# Nanobody variants against a Bacteroidota N-acetyltransferase

The target is an N-acetyltransferase from Bacteroidota.

Target sequence: MSIVTKFALATDESIDMLLKLVHELVIEKYSQVLNSQQLQEYIEKYYSPKYFVSEMNSMSNQSLMVYADNVAVGYARVTSRGKVPELLNDKRVVRIADFSILQSFMKPDVQESLWQKCFSVCKYVDAIWINEYQKNPILEFFESKGFLSKAGTFELDEIPLPSVCMIYQNSLK

Starting nanobody, numbered sequentially along the chain: QLQLVESGGGLVQAGGSMRLSCAASRNIISMIMGWHRQAPGKQRELVAKIIGDLTAYADSVKGRFTISRDNTKNTVYLQMNSLKVEDTAVYYCAAFDMGTDEVYWGQGTQVTVSS

The predicted pose of the binder on its target:
């Protein structure tokens, strides 16, 4: 099985495939924690064609897709946007958002490929943060990469779900 | 404060080649550098970007355009080969500091591809 992660840019030619994938990813990620109306509202707001194309092609976002045998199976976004945790005010930080892989392709080597490409983008920042719903299985993966949970009460920016904020600090001072 | 100045645009026949340059006023090693273009009546679109050694291209230019950078000269290049009439646009250099969410733009350079 050949696994590769590449940057993605949305174009008129590619948008339908990208939207199909990210819609499936969002449904798999949130279907156990959102009702169908909440999920539909979220998809319409953040993954409509116009909004998604604008976000993918913004310099503020680095969109990444992981492929297994030339089939796109996962997506992540490294972004300068979001409500930066107060602890990180005045620091150069980015968020890894939307980190997700289709359940049928959820294997360590696929996760590692997507992670390594995300991490390579973050070379020049002081810290990386994530904000994920409580008990999301992906939290254990980020913990294994050296992310530490922050004490306190958090909610996702996009959906009013209780969440865990985790931070990875680049170690050099 | 970062200033970007594009050069190298002009008129070229379809099938030809052209190289654009973007000179930055200071060090760009930690920046994401990009080339955008805006054709008449269309929205500005990202054509290519470079993050360290990592590159990404819009499907419409993949295989024909190459972005590169020379950090010692604070310069980014766009090599454009096999040019098509559809490539006619104003090309803008962009720099983005991902850590501070700051974006900088050049003034643009016209590229016109004649049939």

All structures and binding outcomes here come from computation, not measurement.

## CDR2 and the tip of CDR3

Carrying Y57W, the nanobody is predicted to bind no differently from the start, which remains the working design. Either ring at this CDR2 position only grazes target Leu9, so the larger one appears to add little useful surface.

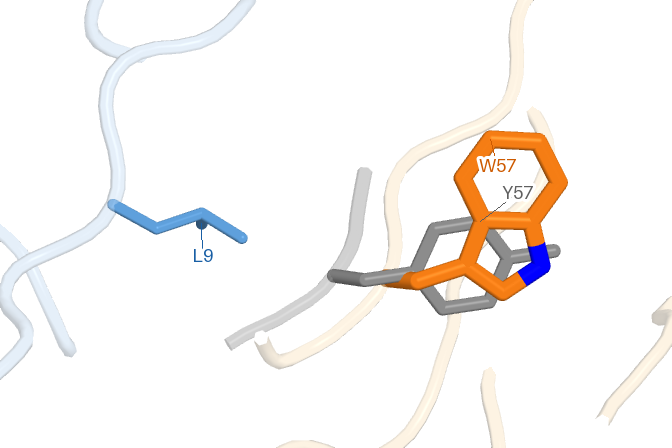
Y57W beside target Leu9, with the old side chain gray, the new one orange and target residues blue. These views use one predicted model apiece and draw its polar contacts as dashes; only those that persist from model to model count as bonds in the text.

Here's my read on K49H: probably a loss in predicted affinity. Lys49 in CDR2 hydrogen-bonds to target Gln62, whereas histidine only brushes that residue and target Phe7. The shorter, stiffer side chain may fit this spot poorly, and lysine stays.

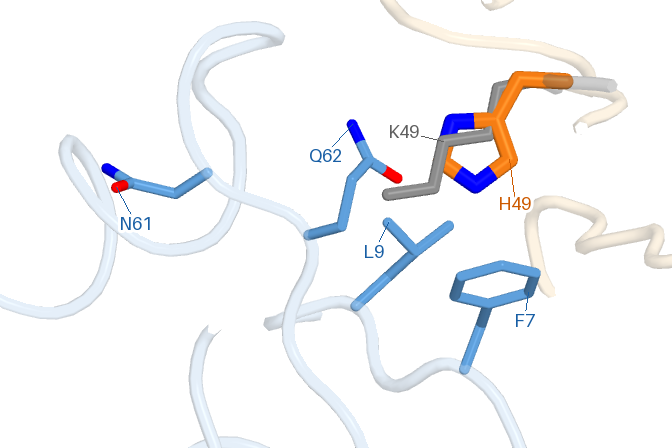
K49H with target Phe7, Leu9, Asn61 and Gln62.

Computed for Y57W+G99I+T100W: weaker binding, so the set is dropped. Binder Trp57 again grazes target Leu9, and Trp100 in CDR3 finds no steady partner. Its neighbor Ile99 lies against target Arg92, while binder Asp97 loses its salt bridge to that arginine. I suspect the bridge, though this design cannot separate the swaps.

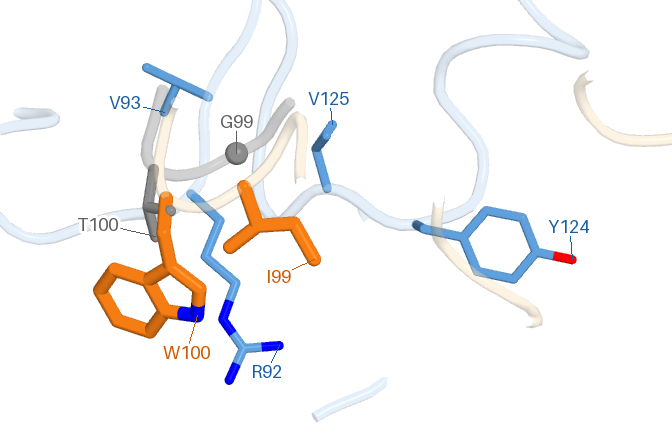
G99I+T100W with target Arg92, Val93, Tyr124 and Val125.

A58E is expected to leave binding as is. The CDR2 alanine skims target Leu9, and the longer glutamate reaches target Thr11. That contact brings no evident benefit, so alanine stays.

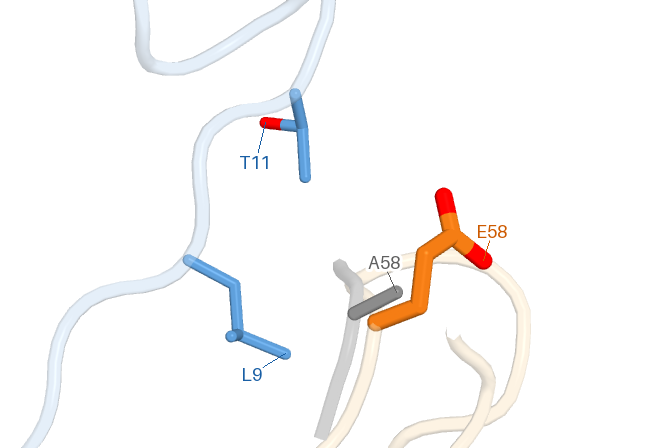
A58E beside target Leu9 and Thr11.

With G99E, the complex is predicted to form less readily. Glycine only brushes the target's Lys91 to Val93 stretch, while glutamate forms a salt bridge with target Arg92. But binder Asp97 loses its own bridge to that arginine, and binder Asp101 its hydrogen bond to target Ser60. The new pairing seems to cost more than it returns, and glycine is retained.

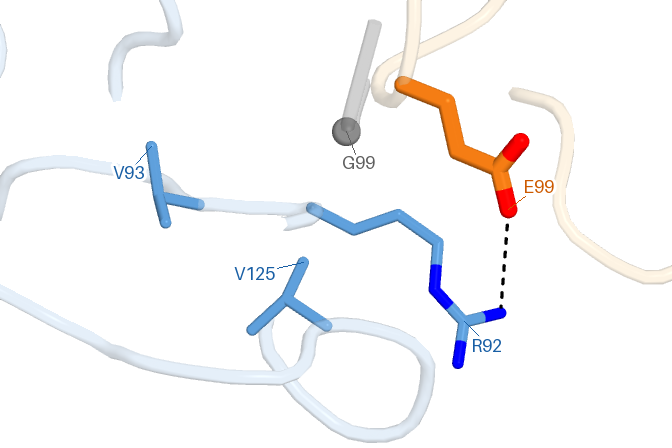
G99E with target Arg92, Val93 and Val125.

## Along CDR3 and the edge of CDR2

Carrying V103L, the nanobody is predicted to be a stronger binder, and this becomes the working design. Valine at this CDR3 position has no lasting target contact, but leucine rests against target Met59. Its extra reach plausibly helps bury the hydrophobic methionine.

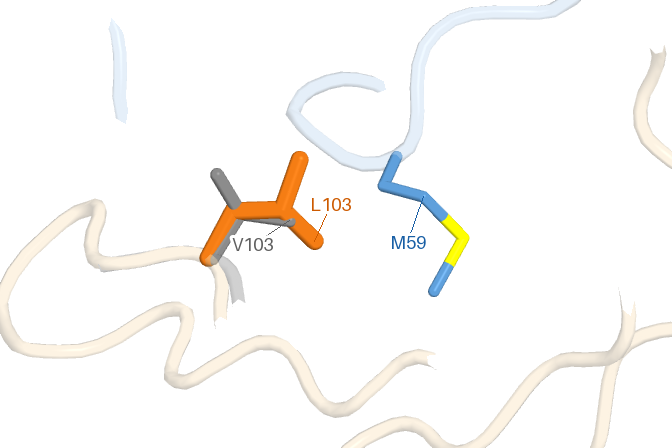
V103L beside target Met59.

My read on Y57V is that it probably makes no real difference. Valine grazes target Leu9 as tyrosine does, suggesting the ring contributes little. Binder Asp101 loses its hydrogen bond to target Ser60 without apparent penalty. The swap is not kept.

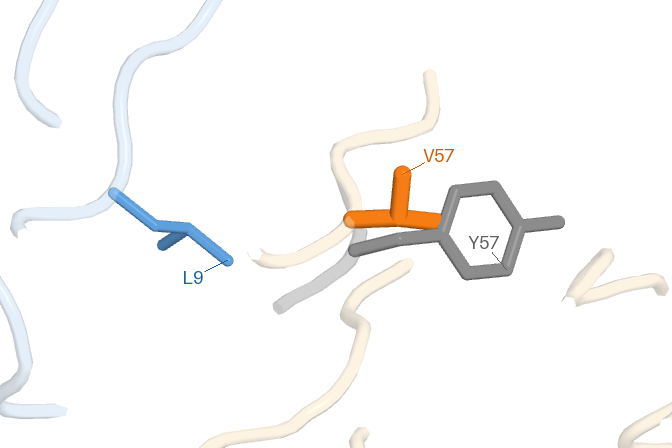
Y57V beside target Leu9.

For G99L, the computed result is weaker binding, so glycine stays. Leucine presses on target Arg92, which glycine hardly meets, and the salt bridge from binder Asp97 disappears again. In CDR1, Ser30 loses target Tyr124 and Ile32 loses target Gln62. Charged and hydrophobic replacements both disrupt the bridge, so I infer that this loop needs glycine's small size or backbone freedom.

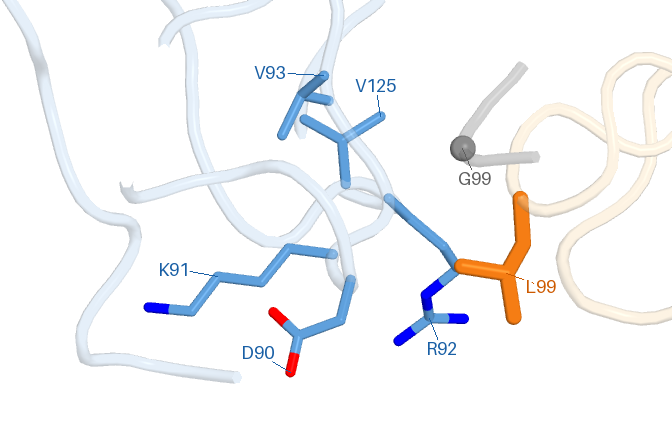
G99L with target Lys91, Arg92, Val93 and Val125.

T55D+Y57F+F96L is expected to improve binding, and all three swaps join the working design. Binder positions 55 and 57 remain marginal, skimming target Phe7 and Leu9 respectively. In CDR3, Leu96 keeps phenylalanine's contact with target Met59 but gives up target Ser60. Binder Lys49 gains a hydrogen bond to the backbone of target Asn61, while binder Ile51 leaves target Gln62. The contacts do not clearly explain the gain, and no single swap can take credit.

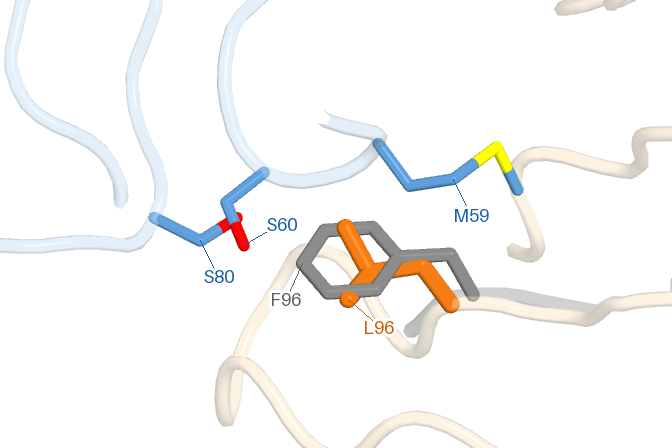
F96L with target Met59, Ser60 and Ser80.

With D101I, the modelled complex forms far less readily, so aspartate stays. Asp101 in CDR3 hydrogen-bonds to target Ser60 and rests on target Ser80; isoleucine keeps only the latter contact. Binder Met98 also comes away from target Val94 and Val121. Since Y57V loses the same hydrogen bond harmlessly, the large penalty may reflect a greasy group beside the serines and a disturbed loop.

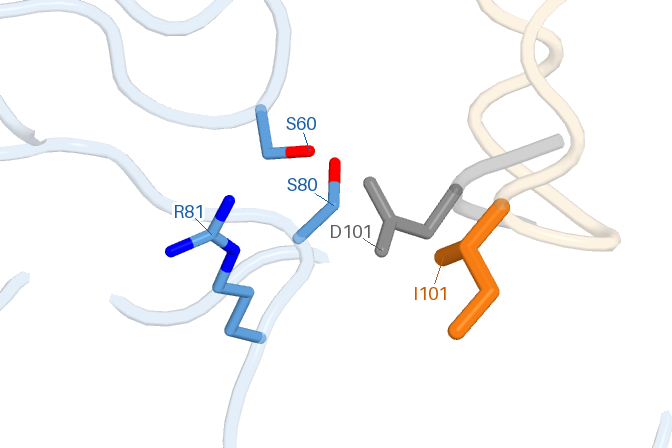
D101I with target Ser60, Ser80 and Arg81.

## The three CDRs around target Met59

Carrying I32V, the nanobody is predicted to bind more strongly, and the swap joins the working design. Valine in CDR1 touches target Met59 and Gln62 just as isoleucine does. Elsewhere, binder Lys49 gains contact with target Met59 and a hydrogen bond to the backbone of target Ser58, and binder Leu96 reaches target Ser60. Trimming a methyl group may let the surfaces settle closer.

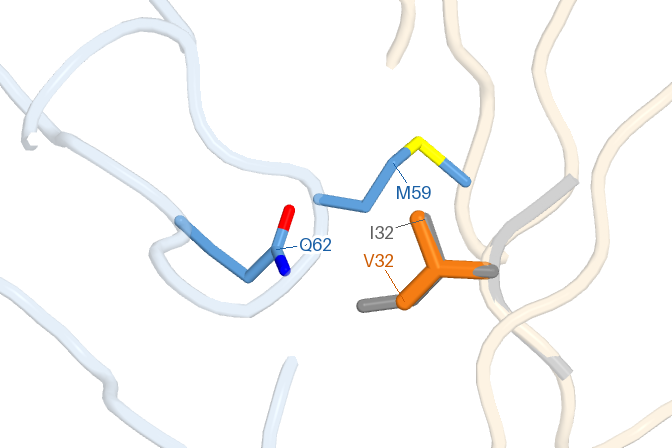
I32V beside target Met59 and Gln62.

My read on K49T: probably no real change in predicted affinity, and lysine stays. Threonine keeps target Phe7 but loses target Met59, along with the hydrogen bonds to target Gln62 and the Ser58 and Asn61 backbone. Binder Leu46 and Ala94 pick up the methionine as binder Leu103 leaves it, and this repacking may compensate. Lysine's hydrogen bonds thus look dispensable, so histidine's earlier penalty may owe more to its shape.

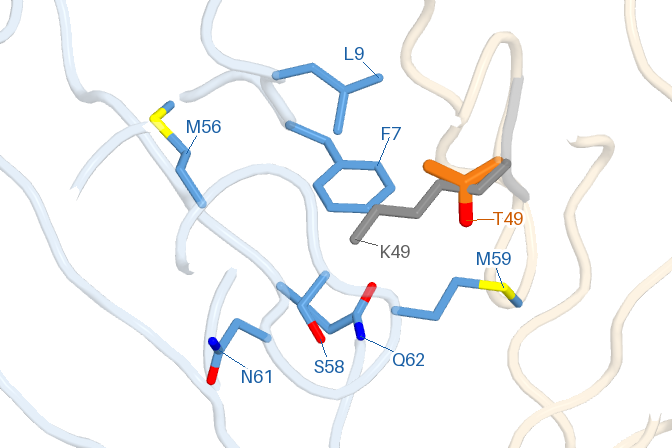
K49T with target Phe7, Ser58, Met59, Asn61 and Gln62.

Computed for S30V+L96Y+D101N: weaker binding, leaving the working design unchanged. Binder Val30 keeps serine's contact with target Tyr124, and binder Tyr96 adds a hydrogen bond to target Ser80. Binder Asn101, however, loses the bond to target Ser60 and only skims target Ser80. A backbone hydrogen bond between binder Gly99 and target Val93 also goes. Given D101I, I suspect the missing aspartate, but it is not isolated here.

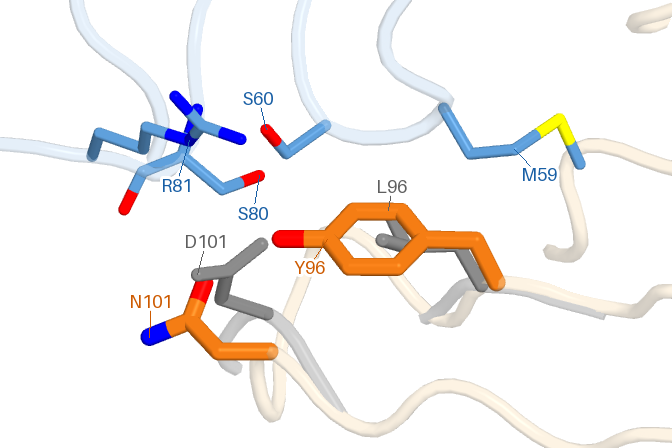
L96Y+D101N with target Met59, Ser60, Ser80 and Arg81.

S30E+D97F+T100L is expected to weaken binding and is set aside. Binder Glu30 keeps target Tyr124 and pairs with target Arg92, while binder Phe97 forfeits the original salt bridge. Binder Leu100 loses threonine's faint touch on the arginine. As with G99E, a bridge from another position may be a poor substitute, though any of these swaps could contribute.

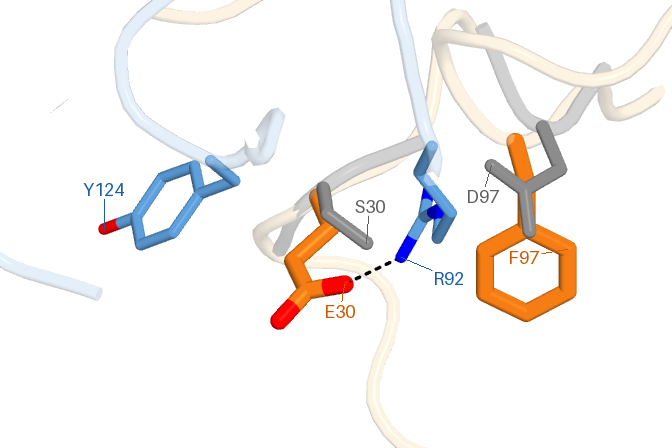
S30E+D97F with target Arg92 and Tyr124.

With V32W+L96N+M98N, the complex is predicted to form about as readily, and the set is not adopted. Binder Trp32 extends beyond valine's footprint to target Ser60, Val78, Thr79 and Val94, and hydrogen-bonds to the backbone of target Val121. Binder Asn96 hydrogen-bonds to target Ser60 and Ser80. Against that, binder Asn98 lacks methionine's contact with target Val121, binder Lys49 loses its bonds to the target backbone, and binder Ile51 leaves target Phe7. Gains and losses apparently cancel.

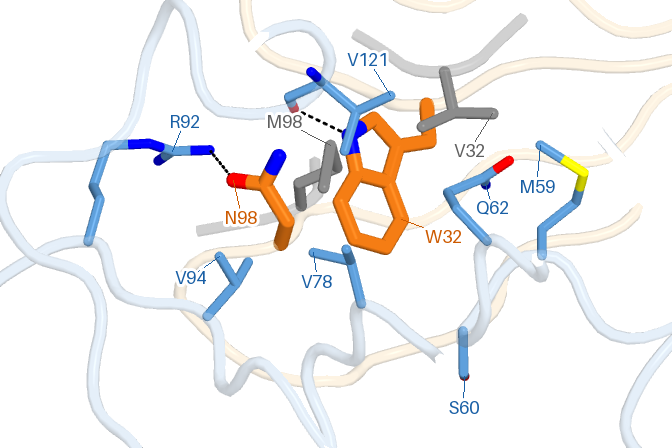
V32W+M98N with target Met59, Ser60, Gln62, Val78, Val94 and Val121.

Carrying G34V, the nanobody is expected to be a weaker binder, so glycine remains. Valine in CDR1 leans on target Met59, which glycine scarcely touches, and binder Ala94 joins it. However, binder Val32 loses that methionine, binder Leu46 loses target Asn57, and binder Lys49 loses its bond to target Ser58. The glycine likely leaves room that the methionine needs.

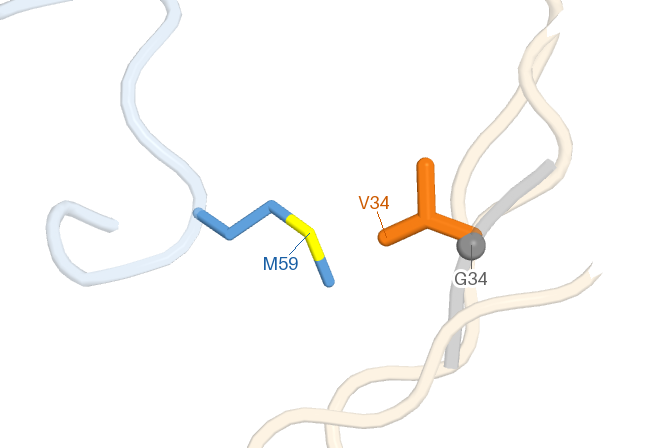
G34V beside target Met59.

## The whole interface

The best design carries I32V+T55D+Y57F+F96L+V103L. It is predicted to bind far better than the start, with a confidently modelled interface.

Final sequence: QLQLVESGGGLVQAGGSMRLSCAASRNIISMVMGWHRQAPGKQRELVAKIIGDLDAFADSVKGRFTISRDNTKNTVYLQMNSLKVEDTAVYYCAALDMGTDELYWGQGTQVTVSS

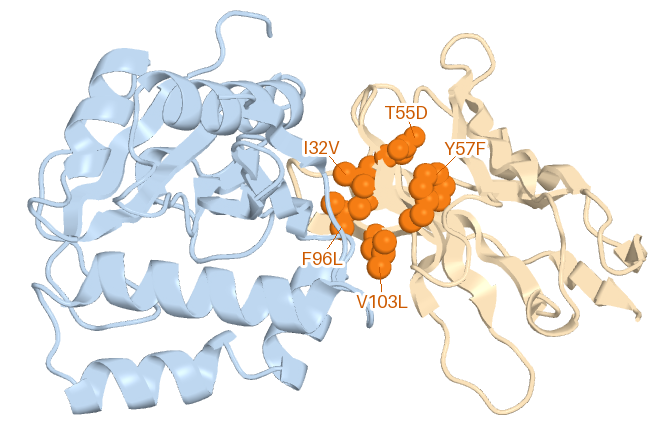
The final complex, with the target pale blue, the binder pale orange and side chains that differ from the start as orange spheres.

The predictions favor a fitted hydrophobic surround for target Met59: leucine at binder position 103, valine at 32 and space left by Gly34. Binder Leu96 belongs to that surround, though its own contribution is never isolated. In CDR3 they favor Asp97 paired with target Arg92, glycine at 99, and Asp101 beside target Ser60 and Ser80, with binder Met98 lying on target Val94 and Val121.

In CDR2, Ile51, Leu54 and Ala56 cover target Phe7, though none is varied. Binder position 49 accepts lysine or threonine, and 57 and 58 appear tolerant. The models argue against histidine at 49, added bulk at 34 or 99, a hydrophobic residue at 101, and new contacts to target Arg92 that come at the expense of binder Asp97.